Scientist: The target is a bacterial DUF2750 domain-containing protein: MKKQNIQNSSYLQRERNFLSTITSEDTFQVIIGNDGSSTLLLWQDEYYMESYLNSCKTPIRLNKVDTVYFLKWMKENHQEMNYAIHPAFGQESPKLSTKELSEKIIEKMESDGDFYDTLRANNLL

The starting binder is a nanobody: QLQLVESGGGLVQAGGSMRLSCAASRNVDNDEVGWHRQAPGKQRELVAKIQFGIPNYADSVKGRFTISRDNTKNTVYLQMNSLKVEDTAVYYCAADVLSEEETYWGQGTQVTVSS

Numbering each chain sequentially, without an antibody scheme, where do they meet?

Colleague: The structures are computed, so every binding effect is a prediction, not a measurement. In the binder's CDR1 loop, D29 and N30 hydrogen-bond to a target strand around N63. In CDR2, F52 lies against target I32, N63, V65, Y69 and W73, with binder Q51 and I54 nearby. CDR3's L98 rests on the target's helical Y69.

Scientist: My claim for the first trial is that I54V/S99R is a better predicted binder than the start. Agree or disagree?

Colleague: Agree, and it becomes the current lead. Binder V54 keeps isoleucine's contacts with target W73 and M81 and adds L40 and Q79, while binder G53 gains a backbone hydrogen bond to target N34. Position 99 has no stable contact before or after, so valine's fit is the likelier cause, though the mutations come together.

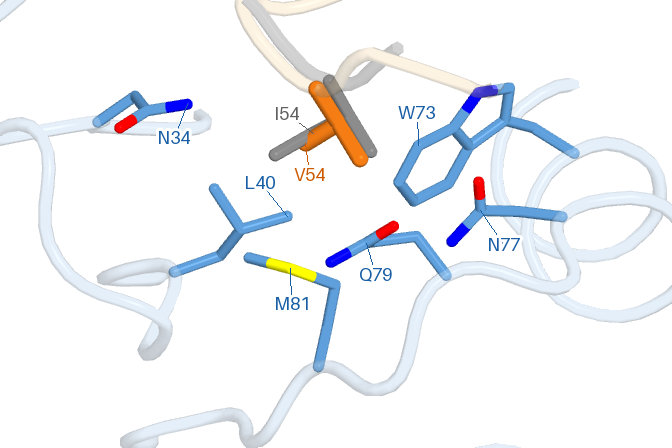
I54V near target L40, W73, Q79 and M81, with the old side chain gray, the new one orange and target residues blue. In every panel, a dashed line is a polar contact in that particular model; the text counts only contacts that most of the models share.

Scientist: Is predicted binding gained or reduced with D29G/F52Y?

Colleague: Greatly reduced. The binder has no reliable placement. A hydroxyl may suit F52's largely nonpolar surroundings poorly, or glycine may loosen CDR1.

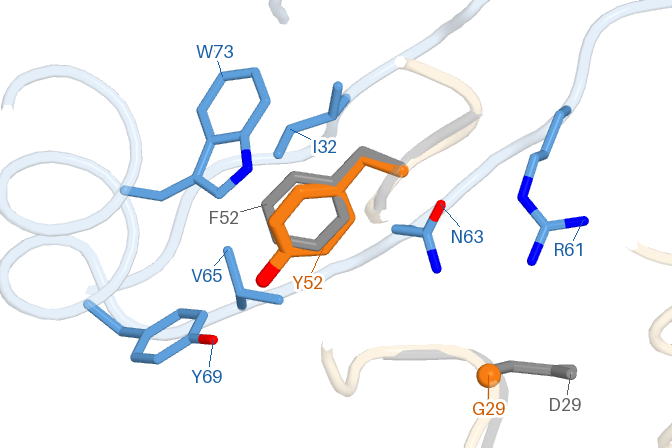
D29G/F52Y laid onto the lead's pose, near target I32, N63, V65 and W73.

Scientist: Up, down or flat: how does D29Q affect predicted binding?

Colleague: Down. Binder D29's backbone hydrogen bond to target N63 gives way to a glancing contact, and neighbouring N30 loses its bonds to target N63 and K64. The longer side chain may shift the loop.

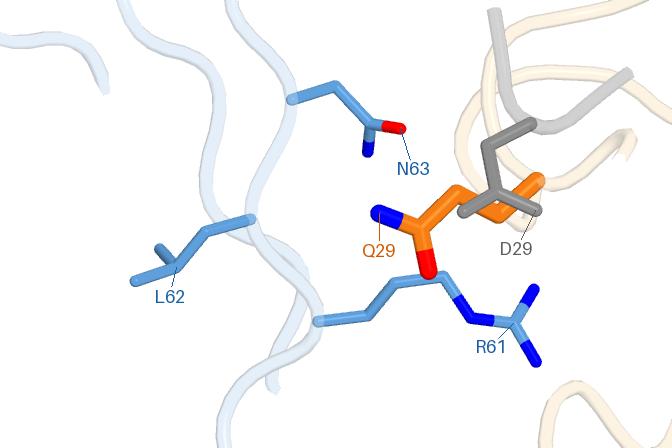
D29Q beside target R61, L62 and N63.

Scientist: Pick the word for D29T's expected binding: stronger or weaker?

Colleague: Much weaker. Threonine also loses the backbone bond to target N63, and binder N30 lets go of target K64 and V65. Both replacements suggest that aspartate helps position CDR1, even though its bond uses the backbone.

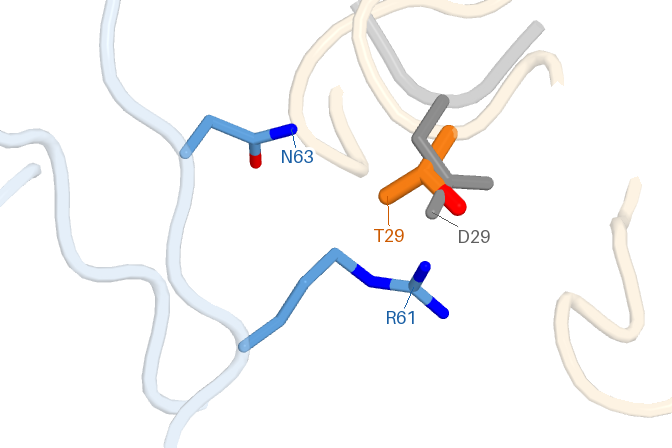
D29T beside target R61 and N63.

Scientist: Can you help me understand how V54L affects recognition?

Colleague: Predicted recognition suffers badly. Leucine still meets target L40, W73 and M81 but loses Q79, and binder N56 loses a hydrogen bond to target N77. New contacts elsewhere don't compensate. The extra bulk may displace CDR2.

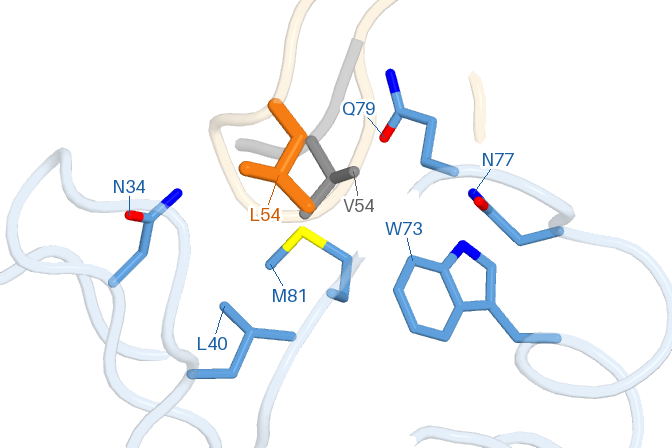
V54L among target L40, W73, N77, Q79 and M81.

Scientist: I claim F52P/G53R is a better predicted binder than the current lead. Agree?

Colleague: Disagree; it is predicted to be far worse, with no convincing bound arrangement. Proline removes the ring lying against target I32 and W73, while arginine adds bulk near target N34. Either could be responsible.

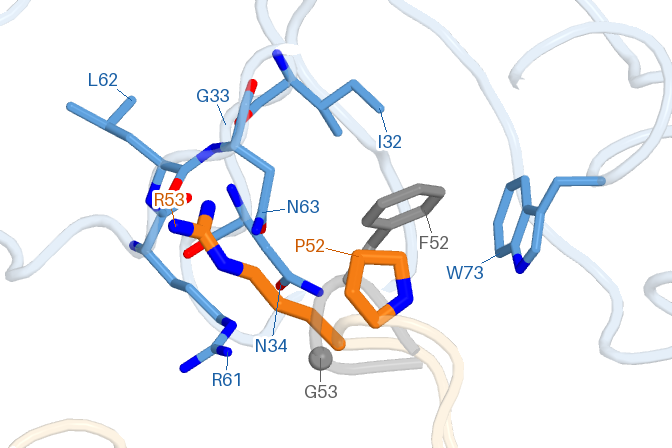
F52P/G53R laid onto the lead's pose, near target I32, N34, R61 and W73.

Scientist: With D29L/F52K, is modelled binding gained or reduced?

Colleague: Sharply reduced, and the binder's position becomes uncertain. Lysine would put a charge among the nonpolar groups that phenylalanine covers, and leucine may disturb the backbone bond to target N63.

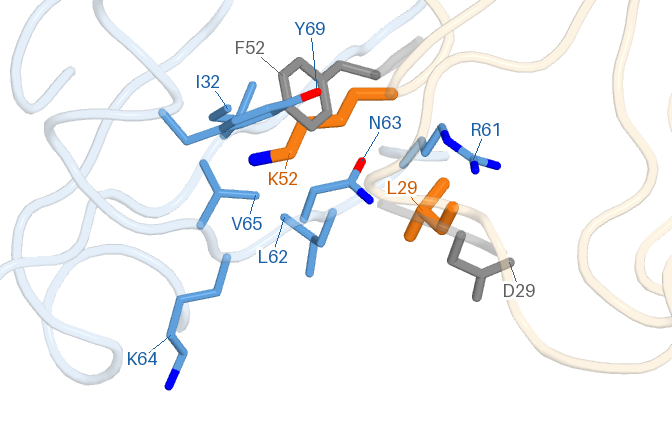
D29L/F52K laid onto the lead's pose, near target I32, N63, V65 and Y69.

Scientist: Does V54I/N56Q send predicted binding up, down or leave it flat?

Colleague: Far down. Isoleucine gives up target L40 and Q79. Glutamine keeps asparagine's hydrogen bond to target N77 but loses the one to Q79's backbone. Each side chain grows by a carbon, perhaps too much here.

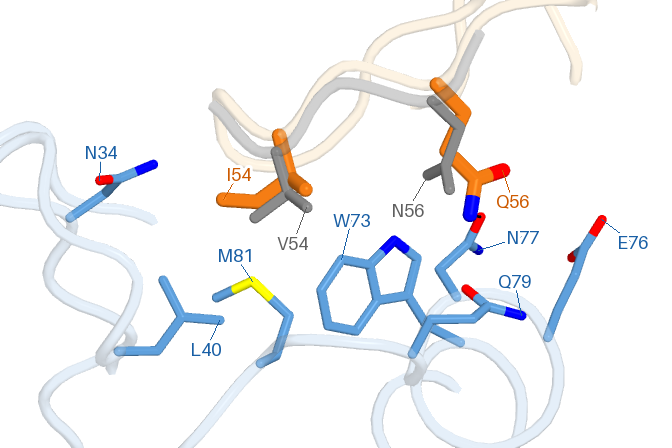
V54I/N56Q near target L40, W73, N77 and Q79.

Scientist: Stronger or weaker for Q51L/R99K?

Colleague: Predicted stronger, so this becomes the current lead. Binder Q51 hydrogen-bonds to target Y69 and W73, whereas leucine simply lies against W73. Binder F52 trades target Y69 for F70, and binder K99 grazes target D66. Nonpolar contact may suit this aromatic patch, but neither mutation can take sole credit.

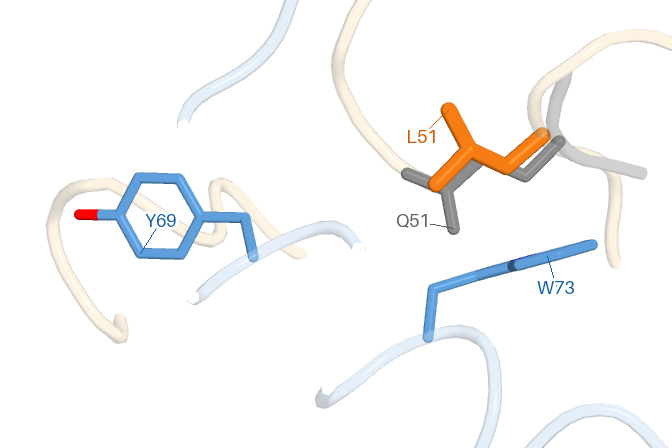
Q51L beside target Y69 and W73.

Scientist: I wonder what N56P/K99R does to recognition.

Colleague: It is predicted to suffer greatly. Asparagine's hydrogen bonds to target N77 and the H78 backbone disappear, and proline only brushes Q79. Arginine loses lysine's slight contact with target D66. Proline's lack of hydrogen-bond donors seems the larger problem.

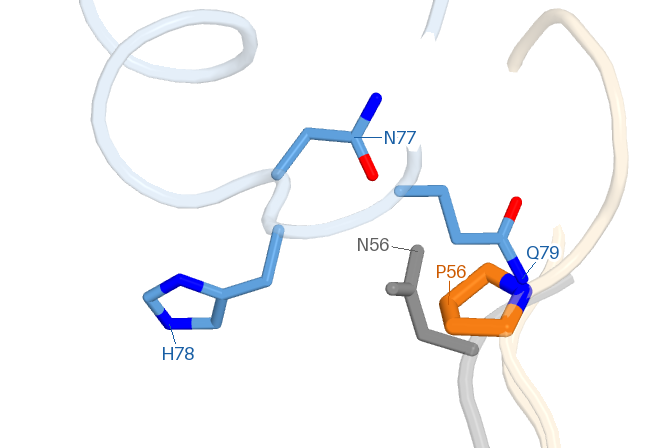
N56P beside target N77, H78 and Q79.

Scientist: Suppose I claim N30Y/F52W is a better predicted binder than the current lead. Do you agree?

Colleague: No, it comes out far worse. Tryptophan keeps phenylalanine's contacts and adds target Y69. Tyrosine bonds to target N63 through its backbone but loses asparagine's hold on K64 and V65, and binder D29's backbone bond moves from target N63 to R61. The larger rings may push CDR1 out of register.

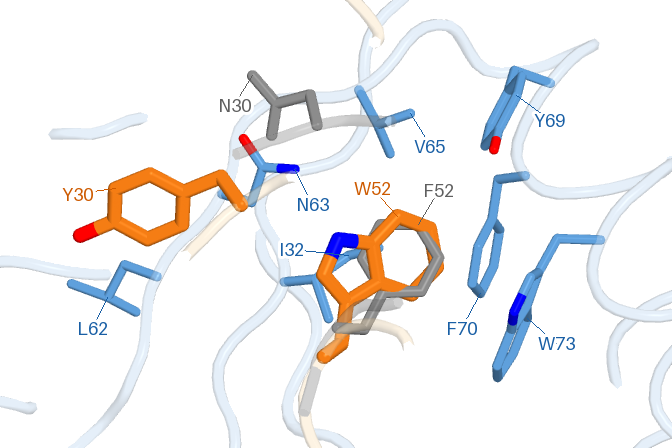
N30Y/F52W near target L62, N63, V65, Y69 and W73.

Scientist: Is expected binding gained or reduced with G53N/K99F?

Colleague: Heavily reduced, leaving no dependable complex to inspect. Binder G53 lies close to target N34 and R61, possibly without room for a side chain, and phenylalanine removes a positive charge near target D66.

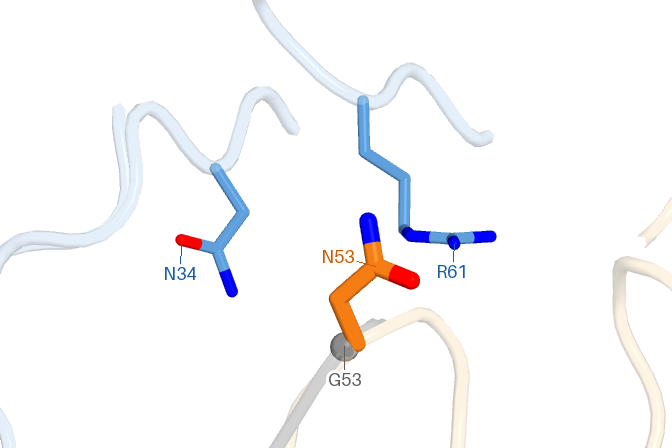
G53N laid onto the lead's pose, beside target N34 and R61.

Scientist: Up, down or flat for predicted binding with L98Y?

Colleague: Up, making it the current lead. Tyrosine keeps leucine's contact with target Y69 and also reaches D66, resting against it and forming a hydrogen bond. Binder F52 regains target Y69. A ring tipped with a hydroxyl appears well matched to these aromatic and acidic neighbours.

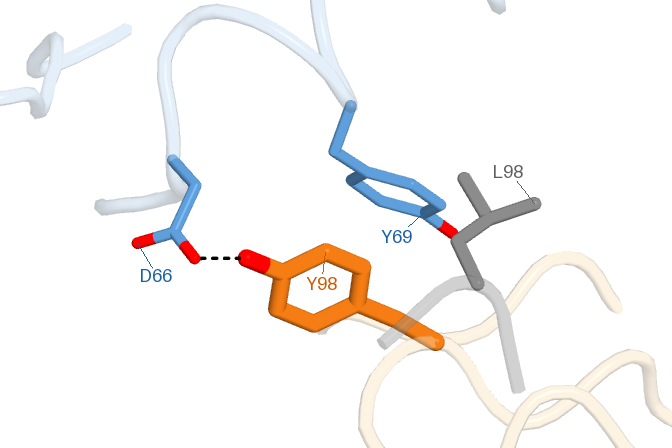
L98Y beside target D66 and Y69.

Scientist: Which word fits F52Q's modelled binding, stronger or weaker?

Colleague: Far weaker, and the binder finds no well-defined placement. Phenylalanine spans target I32, N63, V65, Y69, F70 and W73, a surface that flexible, polar glutamine probably cannot cover. This trial isolates the cost of replacing that ring.

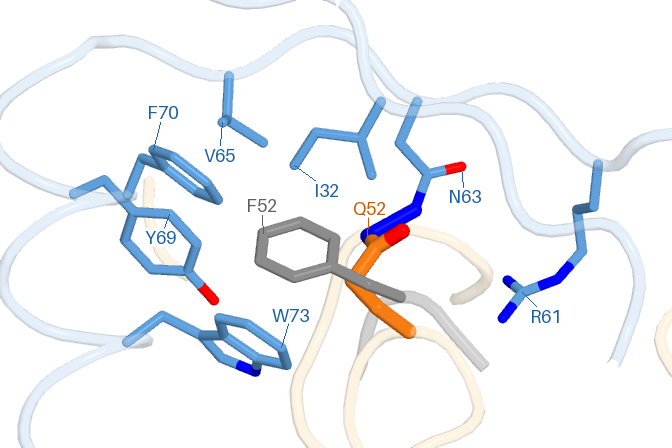
F52Q among target I32, V65, Y69, F70 and W73.

Scientist: Could you explain the effect of E32L/V54P on recognition?

Colleague: Predicted recognition suffers. Leucine removes a CDR1 negative charge near target E76 but only skims Y69. Proline retains target M81 while losing valine's contacts with L40, W73 and Q79, which may outweigh any relief from repulsion.

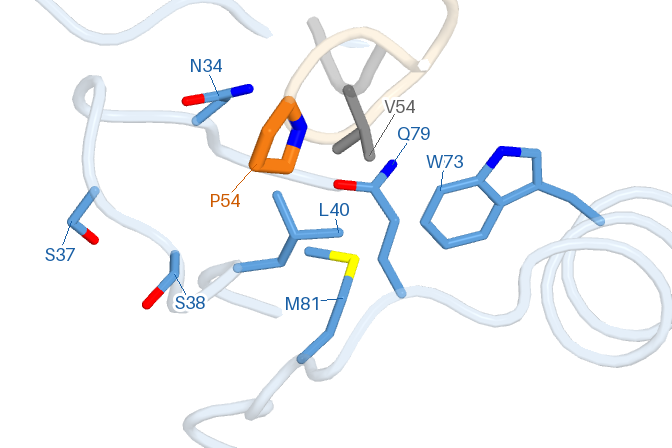
V54P near target L40, W73, Q79 and M81.

Scientist: Agree or disagree: E32F/Y98F is a better predicted binder than the current lead?

Colleague: Disagree; it fares much worse. Binder F32 sheds the charge near target E76 and meets W73. Binder F98 keeps target Y69 but loses D66, and binder N30 and F52 lose contacts with target Y69. The missing hydroxyl is a plausible cause, as is the bulk at 32.

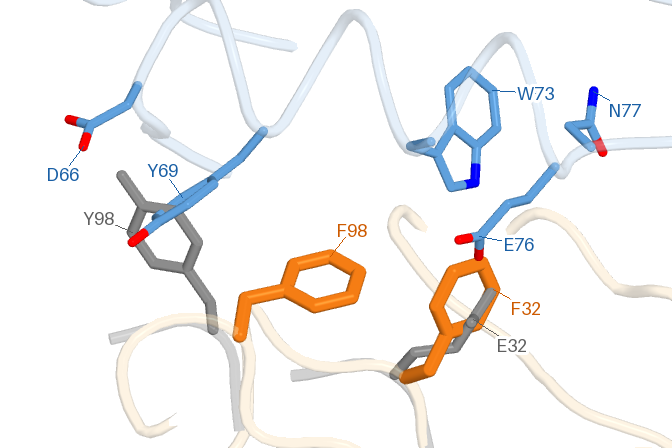
E32F/Y98F near target D66, Y69, W73 and E76.

Scientist: Is predicted binding gained or reduced with F52A/G53T?

Colleague: Reduced by a wide margin, with no trustworthy docking arrangement. Alanine strips away the ring bridging the target's strands and helix, and threonine may crowd target N34 and R61.

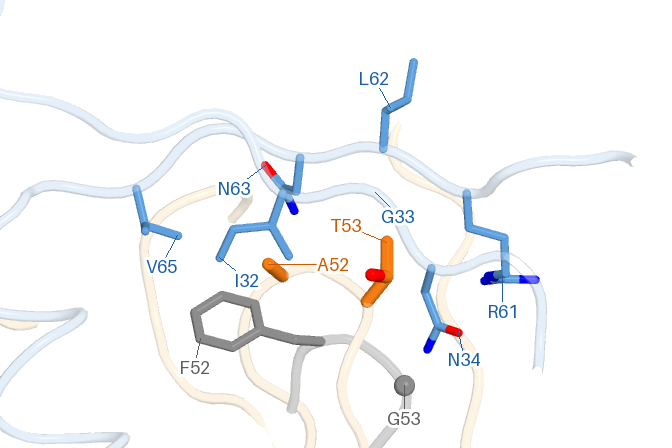
F52A/G53T laid onto the lead's pose, near target I32, N34, R61 and V65.

Scientist: Which design is best overall?

Colleague: The one carrying Q51L/I54V/L98Y/S99K, predicted to bind far better than the start: QLQLVESGGGLVQAGGSMRLSCAASRNVDNDEVGWHRQAPGKQRELVAKILFGVPNYADSVKGRFTISRDNTKNTVYLQMNSLKVEDTAVYYCAADVYKEEETYWGQGTQVTVSS

Its interface is modelled with confidence, and there binder K99 forms a salt bridge with target D66.

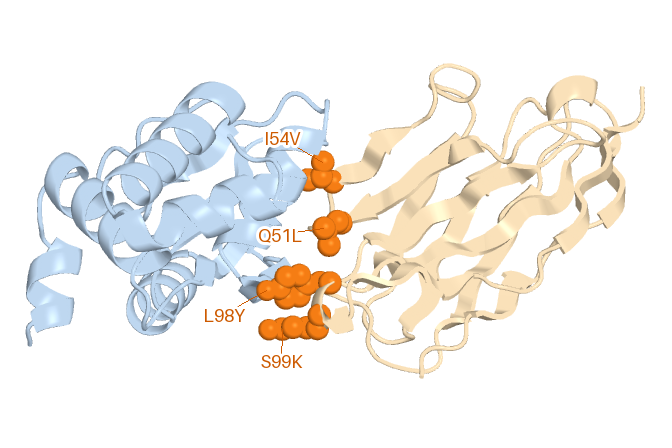
The whole final complex, with the target pale blue, the binder pale orange and side chains that differ from the start as orange spheres.

Scientist: So what does this target want from a binder?

Colleague: The predictions favor a closely fitted nonpolar core. Binder F52 covers the patch around target I32, V65, F70 and W73, flanked by leucine at 51 and compact valine at 54. Around that core they favor specific polar partners: binder D29 and N30 along target N63 and K64, binder N56 at target N77, and binder Y98 and K99 at target D66.

They disfavor losing the ring at binder position 52, enlarging 54, or exchanging D29 for glutamine or threonine. Keeping G53 and avoiding new CDR2 prolines also looks prudent, although that evidence, like the evidence for binder positions 30, 51, 56 and 99, comes only from paired mutations.